# A nanobody against 5'-methylthioadenosine/S-adenosylhomocysteine nucleosidase

The target is a bacterial enzyme, 5'-methylthioadenosine/S-adenosylhomocysteine nucleosidase from Sporomusaceae. The binding site combines a helix near its N-terminus, the adjoining loop and strands, and part of its C-terminal helix. Several glutamates lie here alongside an exposed tryptophan and phenylalanine.

Target sequence: MYLGKVIALVLGLWLTAAAPAWAQESCLLIQGAMDMEVRTLVEQLEEPQTVVLAGWTYWQGHIGSQKVVVSQTKVGTTNAAAATLLGIQRFSPTVIVNQGTAGGYPSWLHKGDLIIGETITNAGAVNVARREAGQGIEVREWTVRDEFGPVRWQSDARLVRLAEVLSKDYTQGRVHKGTIFSSDRWSRELDYIAYWQKKENALGEEMEAAASAQIAAAYQIPYLCVRVVSNNEAAREPWEPVEAERLASGCQEYIFKLVAALQNR

Starting nanobody sequence: EVQLVESGGGLVQPGGSLRLSCAASGRTISSVRTGWFRQAPGQEREFVALIRGLSGSTDYSDSAKGRFTISRDNAKNTVYLQMNSLKPEDTGVYFCAAGGLSLTEYDYWGQGTQVTVSS

Predicted starting complex, target first:
Amino acid sequence: MYLGKVIALVLGLWLTAAAPAWAQESCLLIQGAMDMEVRTLVEQLEEPQTVVLAGWTYWQGHIGSQKVVVSQTKVGTTNAAAATLLGIQRFSPTVIVNQGTAGGYPSWLHKGDLIIGETITNAGAVNVARREAGQGIEVREWTVRDEFGPVRWQSDARLVRLAEVLSKDYTQGRVHKGTIFSSDRWSRELDYIAYWQKKENALGEEMEAAASAQIAAAYQIPYLCVRVVSNNEAAREPWEPVEAERLASGCQEYIFKLVAALQNR
Amino acid sequence: EVQLVESGGGLVQPGGSLRLSCAASGRTISSVRTGWFRQAPGQEREFVALIRGLSGSTDYSDSAKGRFTISRDNAKNTVYLQMNSLKPEDTGVYFCAAGGLSLTEYDYWGQGTQVTVSS
């Protein structure tokens, strides 16, 4: 009789104490900005359902036993932040993966190479010193502006290690790990690129990942950024639409393998 | 740019077999969801089977389960539908379809191949 009460309390405590974390089913929110950055993954979903929230589209379903939500964020930091917040509130993801294309910075990166974003920096957060009229614009005097809060976010170390293990199966190019610059900018000035490559060790730029990483951090959700190089001004490798679609599809194939590895079947 | 060409249809007796082929050009099908649909005269087009590009996982309609097998040959960029134990109610035009952002729709369709099951 007394043993039954103790067992019930222990079981009740386990159920109650684990309810927030225990009841939360694993859910991957996988982001891409454009159609070509989500299409391959959306086509893999089992039992798919389309959800539209204020113009942002999500596809929820499964890959094997893993619950997956594919999020088309649209282009840019404002879109990415809004889509991430709405996605978190609607789907309660336990992991967020941001993937898609990027511009490479160093001349030794080539189209098809992957960048695993260990650090994702808000490249729009800069100090620009006063210059008198006629002195021109001087990017070499710009600094990252972090006195009003964090502007650099880290991908989850365990997810980075998993992505590195999976790099052996990637066939479109080489896989690198480092810093991704993120802002509402497509940088084509070689002096701008060289400056930030040197000053912040930036490997490339894209337009969404820092915004989504900032929101994920606010909710303490593990985050990973992986980007495929679709163009590189320093390497004289311009963006081309058919090729960019193929490269984006190859990045999604890599992310599909990551999803399979996370399932711990 | 993407073209799908079905072949392998024909006249067959009940209990017989046919293998349909869907040859794709303009896009590699190894990452693309591909499906088979059929339409009998006077009826709506209905789902038969699909295969997912990356996983290779398949879904079948209730009428196809156990009798039909969808498969893929990536080297030939071709999807197959092996149809066994054919019944008169399997008669119709069979269409191949591929791709799509919505998981309830397909971007590309073939012209169809006729399958007739009668004695």

Residues are numbered sequentially along each chain, without an antibody numbering scheme. All structures and binding outcomes described here come from computation, and none has been measured.

In the starting model, the nanobody's CDR1 forms a backbone hydrogen bond to target Q44 through S31. CDR2 covers target Q44 to E46 and reaches E253 and F256. CDR3 meets target R39, E43, P48 and W59. Each mutant carries one mutation in the nanobody and is compared with the baseline, the best design up to that point.

## CDR3 and the flank of CDR2

G99H puts an imidazole ring on a CDR3 glycine that only grazes target E43. The predicted effect is that binding gets much weaker. The model cannot place the mutant on the target with confidence, so its contacts are unknown. Glycine needs little room and permits unusual backbone angles, and either property may help the neighbouring nanobody G100 make its backbone hydrogen bond to target E43.

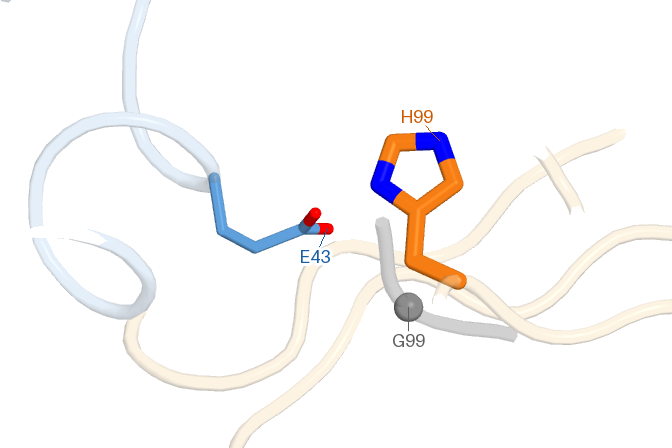
G99H beside target E43, with the old residue in gray, the new one in orange and the target in blue. The close-ups each come from a single predicted structure, whose polar contacts are dashed; only those that persist from model to model count as bonds in the text.

L101G removes a CDR3 side chain that rests against target R39 and W59, at a position that also forms a backbone hydrogen bond to W59. Predicted affinity falls sharply relative to the baseline. No reliable binding arrangement emerges. Leucine's shape probably suits the surface offered by the tryptophan ring and the hydrocarbon stretch of the arginine, which glycine leaves uncovered.

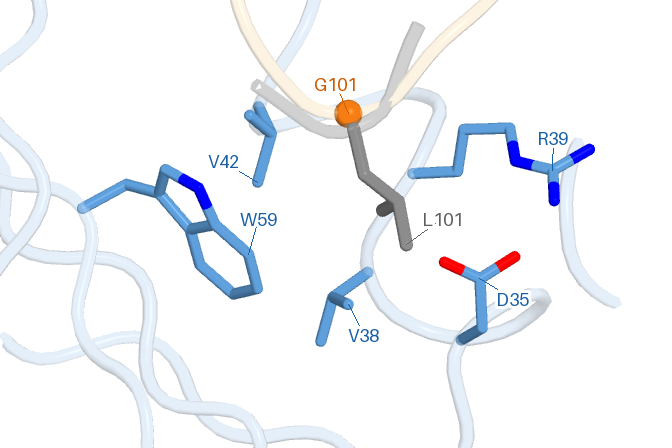
L101G with target D35, V38, R39, V42 and W59.

S57Y enlarges a CDR2 serine that makes marginal contact with target E46. Versus the baseline, the mutant is expected to bind far worse, and its position on the target is uncertain. Tyrosine keeps a hydroxyl but carries it on a large ring, which may be too bulky for this edge of the interface.

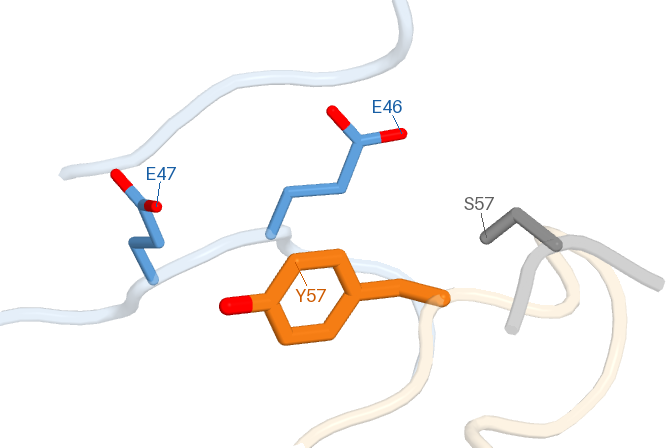
S57Y near target E46 and E47.

S102T adds a methyl group to a CDR3 serine with no persistent target contact. The computed effect is much weaker binding, with no dependable bound structure. Direct contacts do not explain this. Threonine branches at its beta carbon, and one possibility is that this disturbs the backbone between nanobody L101 and L103, which touch target W59 and P48 respectively.

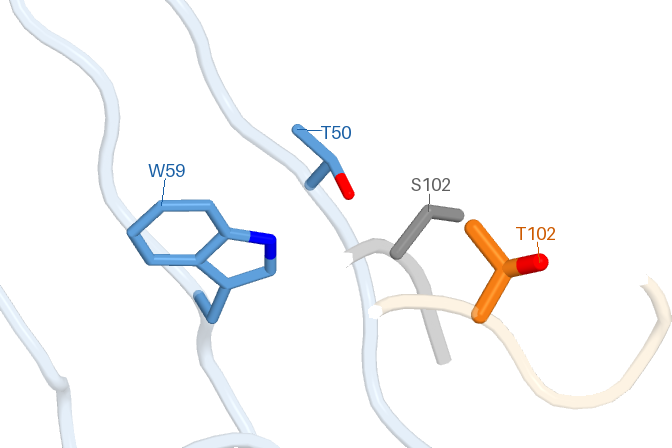
S102T with target T50 and W59.

E105D shortens an acidic CDR3 side chain by one methylene, at another position without a lasting target contact. Affinity is predicted to increase over the baseline. The aspartate makes no steady contact either, but interactions appear in CDR1. Nanobody R27 forms a salt bridge with target E245, while nanobody R33 lies against target E43 and forms a backbone hydrogen bond to it. The benefit therefore seems indirect, perhaps through a shift in how the loops sit. E105D is carried into the baseline.

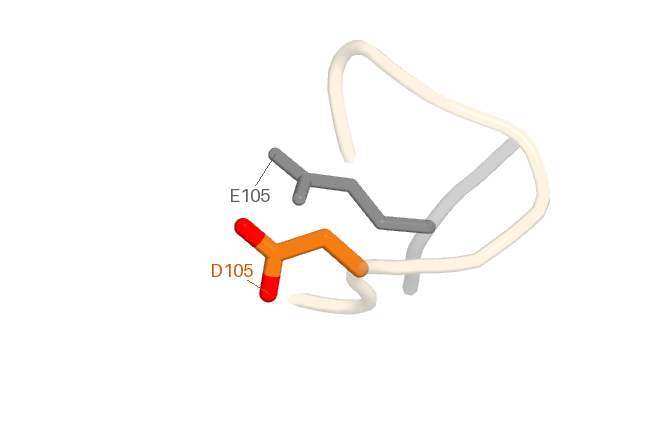
E105D, with no target residue near enough to be shown.

## Contacts with target E43, W59 and F256

R33H replaces the CDR1 arginine that now lies against target E43 and shares a backbone hydrogen bond with it. Against the new baseline, the mutant is predicted to bind far worse. The model finds no trustworthy placement for it. Histidine is shorter and mostly uncharged at neutral pH, so it plausibly lacks both the reach and the positive charge that suit this acidic surface.

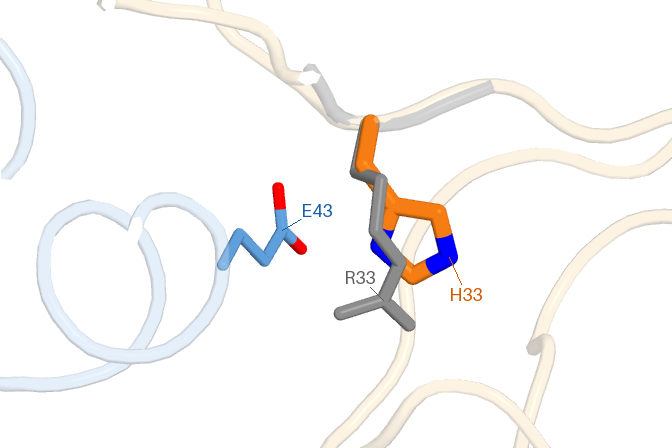
R33H near target E43, with the mutant superimposed on the baseline's pose.

L101I exchanges the CDR3 leucine for its isomer. In this baseline the leucine touches target R39, V42 and W59 and retains its backbone hydrogen bond to W59. The expected effect is that binding gets much weaker, and the mutant has no well-defined bound position. Isoleucine is about as large and hydrophobic as leucine, but branches closer to the backbone. Taken with L101G, this suggests that the patch needs a particular shape as well as nonpolar bulk.

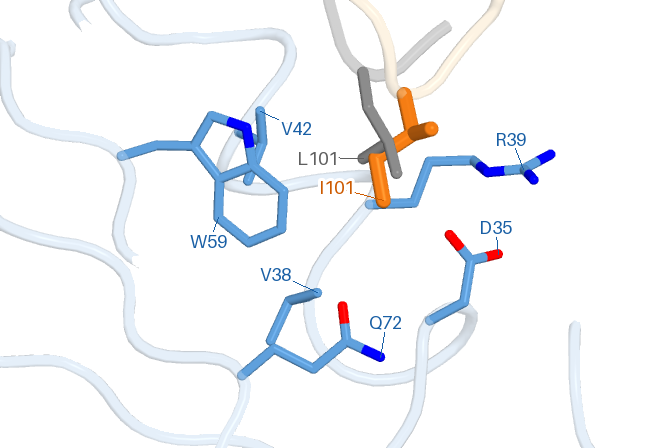
L101I among target D35, V38, R39, V42, W59 and Q72.

L54T places a smaller, polar residue in CDR2, where leucine nestles against target Q44, E253 and F256 and forms a backbone hydrogen bond to Q44. Computed affinity decreases greatly from the baseline. The model no longer settles on a convincing complex. Leucine spans two of the target's helices here, and threonine is probably a poor match for the space between them.

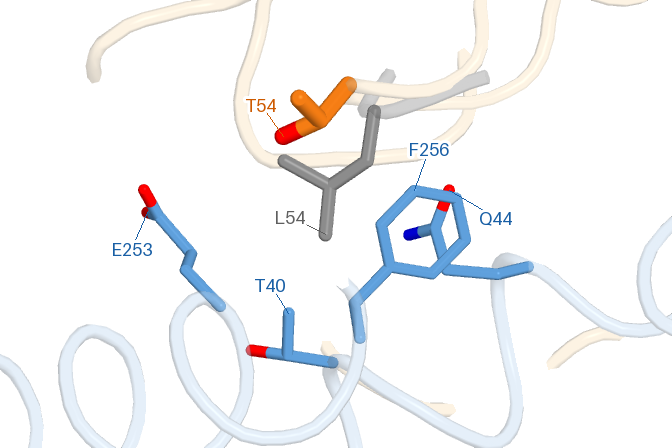
L54T with target T40, Q44, E253 and F256, the mutant overlaid on the baseline's pose.

L54W puts the largest aromatic side chain at the same position, in place of the leucine that touches target Q44, E253 and F256. This mutant is predicted to bind far worse than the baseline, and it cannot be placed reliably. An indole might in principle stack with F256, but the result suggests a space of limited size that a broad, rigid ring does not fit.

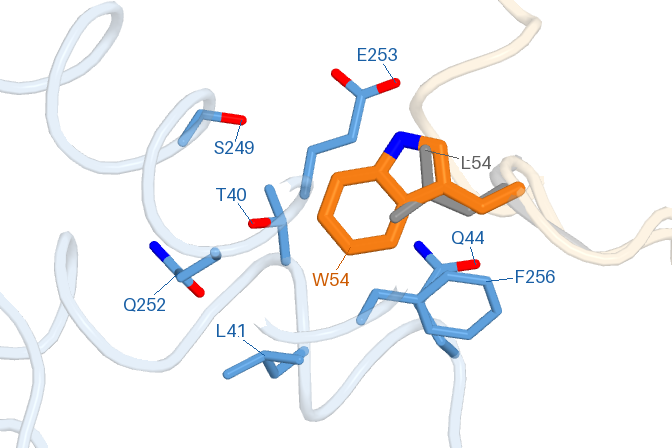
L54W with target T40, L41, Q44, S249, Q252, E253 and F256.

## CDR1 and the target segment from E43 to E46

T34V swaps a hydroxyl for a methyl group at a CDR1 position that has no consistent contact with the target. The modelled effect is that binding gets stronger. Valine also stays clear of the target, so contacts offer no explanation. The two residues have nearly the same shape, and the less polar one may sit better within the nanobody and steady the loop. T34V joins E105D in the baseline.

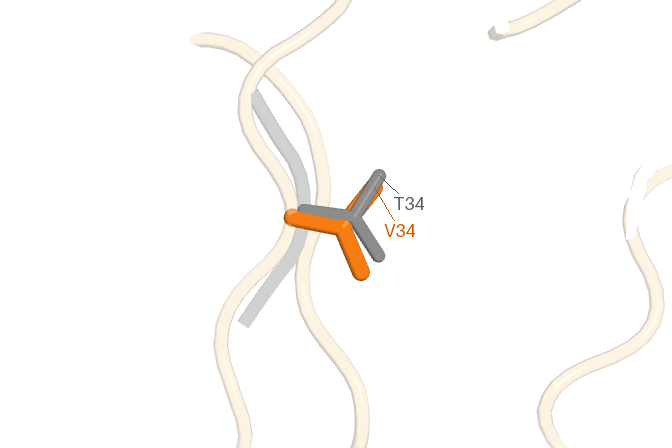
T34V, with no target residue close enough to be drawn.

R52Q removes the charge from a CDR2 arginine that runs alongside target Q44 and E46 and hydrogen-bonds to the backbone of target L45. Relative to the baseline, predicted affinity drops steeply. The mutant's binding geometry is unresolved. Glutamine can still donate hydrogen bonds, but it is shorter and neutral. Arginine's length and charge probably both help it engage the target backbone beside a glutamate.

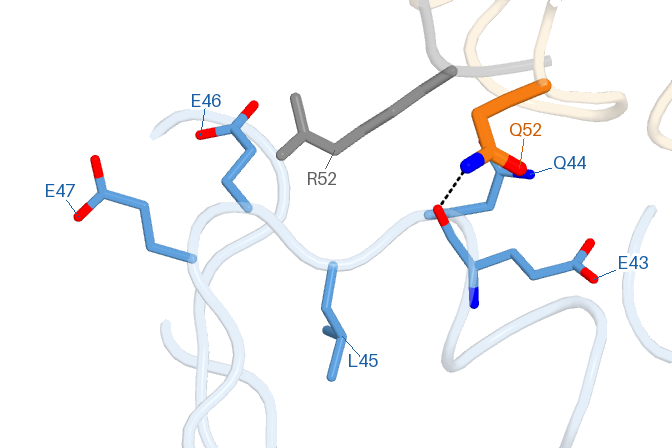
R52Q with target E43, Q44, L45, E46 and E47.

V32K introduces a long, positive side chain at a CDR1 position where valine just brushes target E43. Versus the baseline, the mutant is computed to bind better. The lysine also makes only glancing contact with E43, and no salt bridge is seen. General attraction to the acidic site is a plausible reason, although the contacts do not establish it. V32K is kept, along with T34V and E105D.

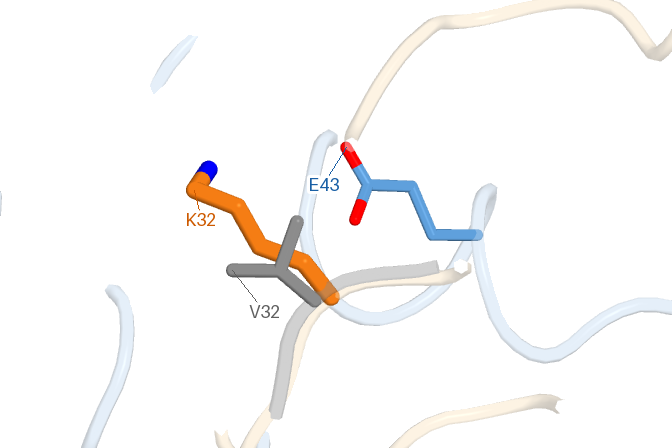
V32K beside target E43.

## CDR2 around target E46 and F256

S55D places a carboxylate where a CDR2 serine sits against target F256. The predicted effect is much weaker binding, and the model gives no credible arrangement for the pair. Aspartate is costly to strip of water next to a nonpolar ring, and it may also be repelled by the nearby target E46.

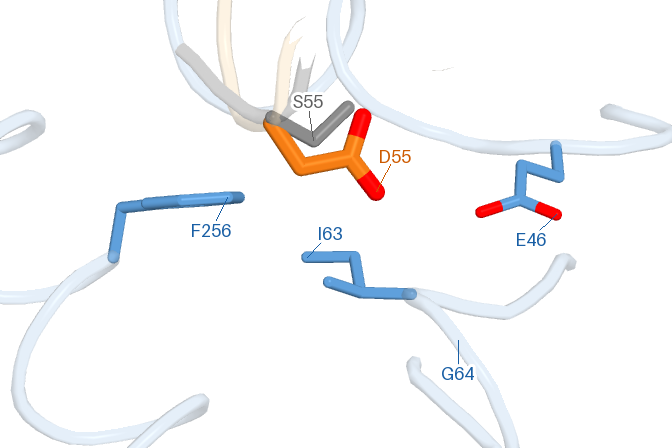
S55D with target E46, I63, G64 and F256, the mutant superimposed on the baseline's pose.

L54A trims to a methyl group the CDR2 leucine that contacts target Q44, E253 and F256. Affinity is expected to fall far below that of the baseline. The mutant's placement is again uncertain. Alanine is nonpolar and could in principle keep the backbone hydrogen bond to Q44, so the loss points to the importance of filling the space beside F256.

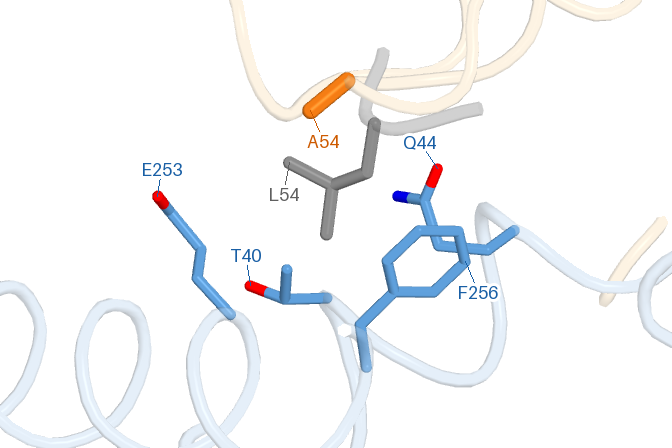
L54A with target T40, Q44, E253 and F256, the mutant overlaid on the baseline's pose.

S57Y is now made in the baseline carrying V32K, T34V and E105D, where the serine still only skims target E46. The mutant is predicted to bind far worse than this baseline, once more without a dependable bound structure. The same outcome in two backgrounds supports the inference that tyrosine fits this position poorly.

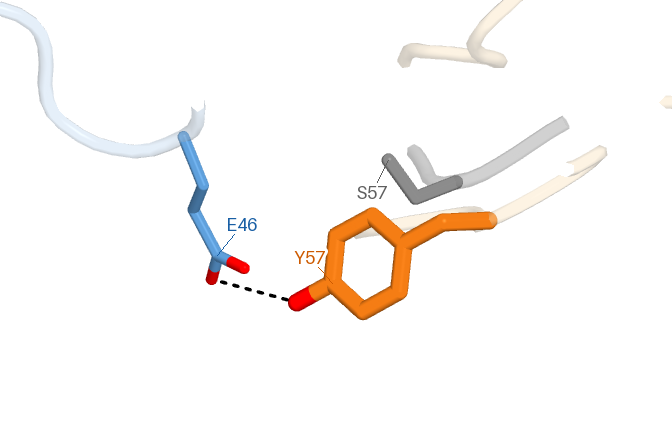
S57Y beside target E46.

L54I moves the branch point of the CDR2 leucine that rests against target Q44, E253 and F256. The computed effect is that binding gets weaker, though by less than for the other replacements here. Isoleucine keeps the backbone hydrogen bond to Q44 and touches the same target residues, so the contacts alone do not account for the loss. Across the variants at this position, a hydrophobic side chain of leucine's size seems to preserve the binding mode, with leucine's own branching giving the better fit. The baseline is unchanged.

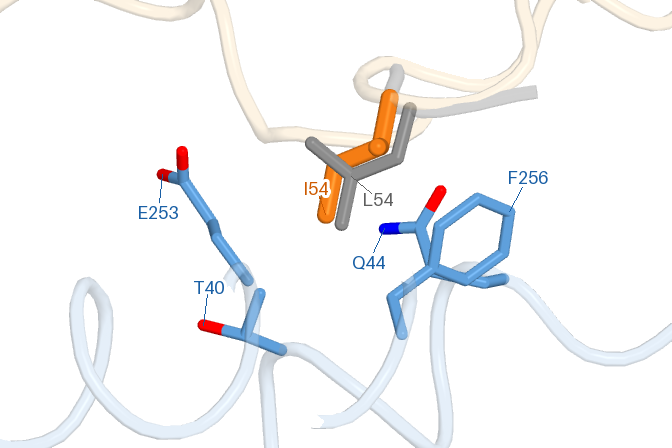
L54I with target T40, Q44, E253 and F256.

## The complete interface

The best design carries V32K, T34V and E105D. It is predicted to bind far better than the starting nanobody, and its interface is modelled with confidence. None of the mutated residues makes substantial contact with the target.

Final nanobody sequence: EVQLVESGGGLVQPGGSLRLSCAASGRTISSKRVGWFRQAPGQEREFVALIRGLSGSTDYSDSAKGRFTISRDNAKNTVYLQMNSLKPEDTGVYFCAAGGLSLTDYDYWGQGTQVTVSS

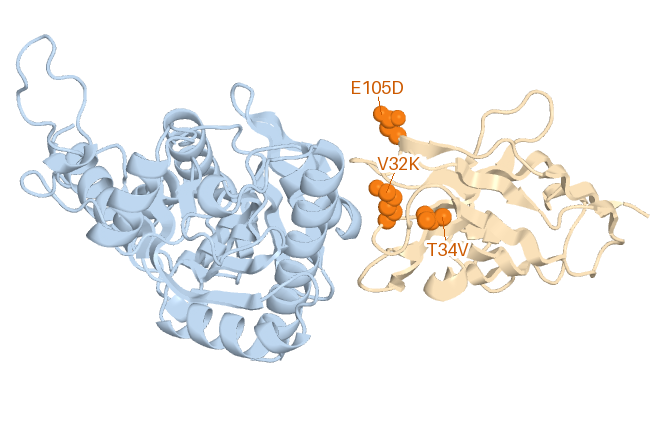
The final complex, with the target in pale blue, the nanobody in pale orange and the side chains that differ from the start as orange spheres.

The predictions favor leucine at two nanobody positions: L54 against target Q44, E253 and F256, and L101 against target R39, V42 and W59. Smaller residues and even isoleucine fare worse at both, as does tryptophan at position 54. They also favor arginine at nanobody positions 33 and 52, facing the target's acidic stretch from E43 to E46.

Backbone hydrogen bonds link nanobody S31, G53 and L54 to target Q44, and nanobody R33 and G100 to target E43. Nanobody R27 and D107 form salt bridges with target E245 and R39 respectively, and nanobody L103 touches target P48. These last positions are untested, as is any cost of D107 lying near the like-charged target E43.

Around this core, the predictions favor keeping nanobody G99, S55, S57 and S102 as they are, avoiding added bulk at these small residues and negative charge beside target F256. The modelled gains come from positions at or beyond the edge of contact, with lysine at 32, valine at 34 and aspartate at 105.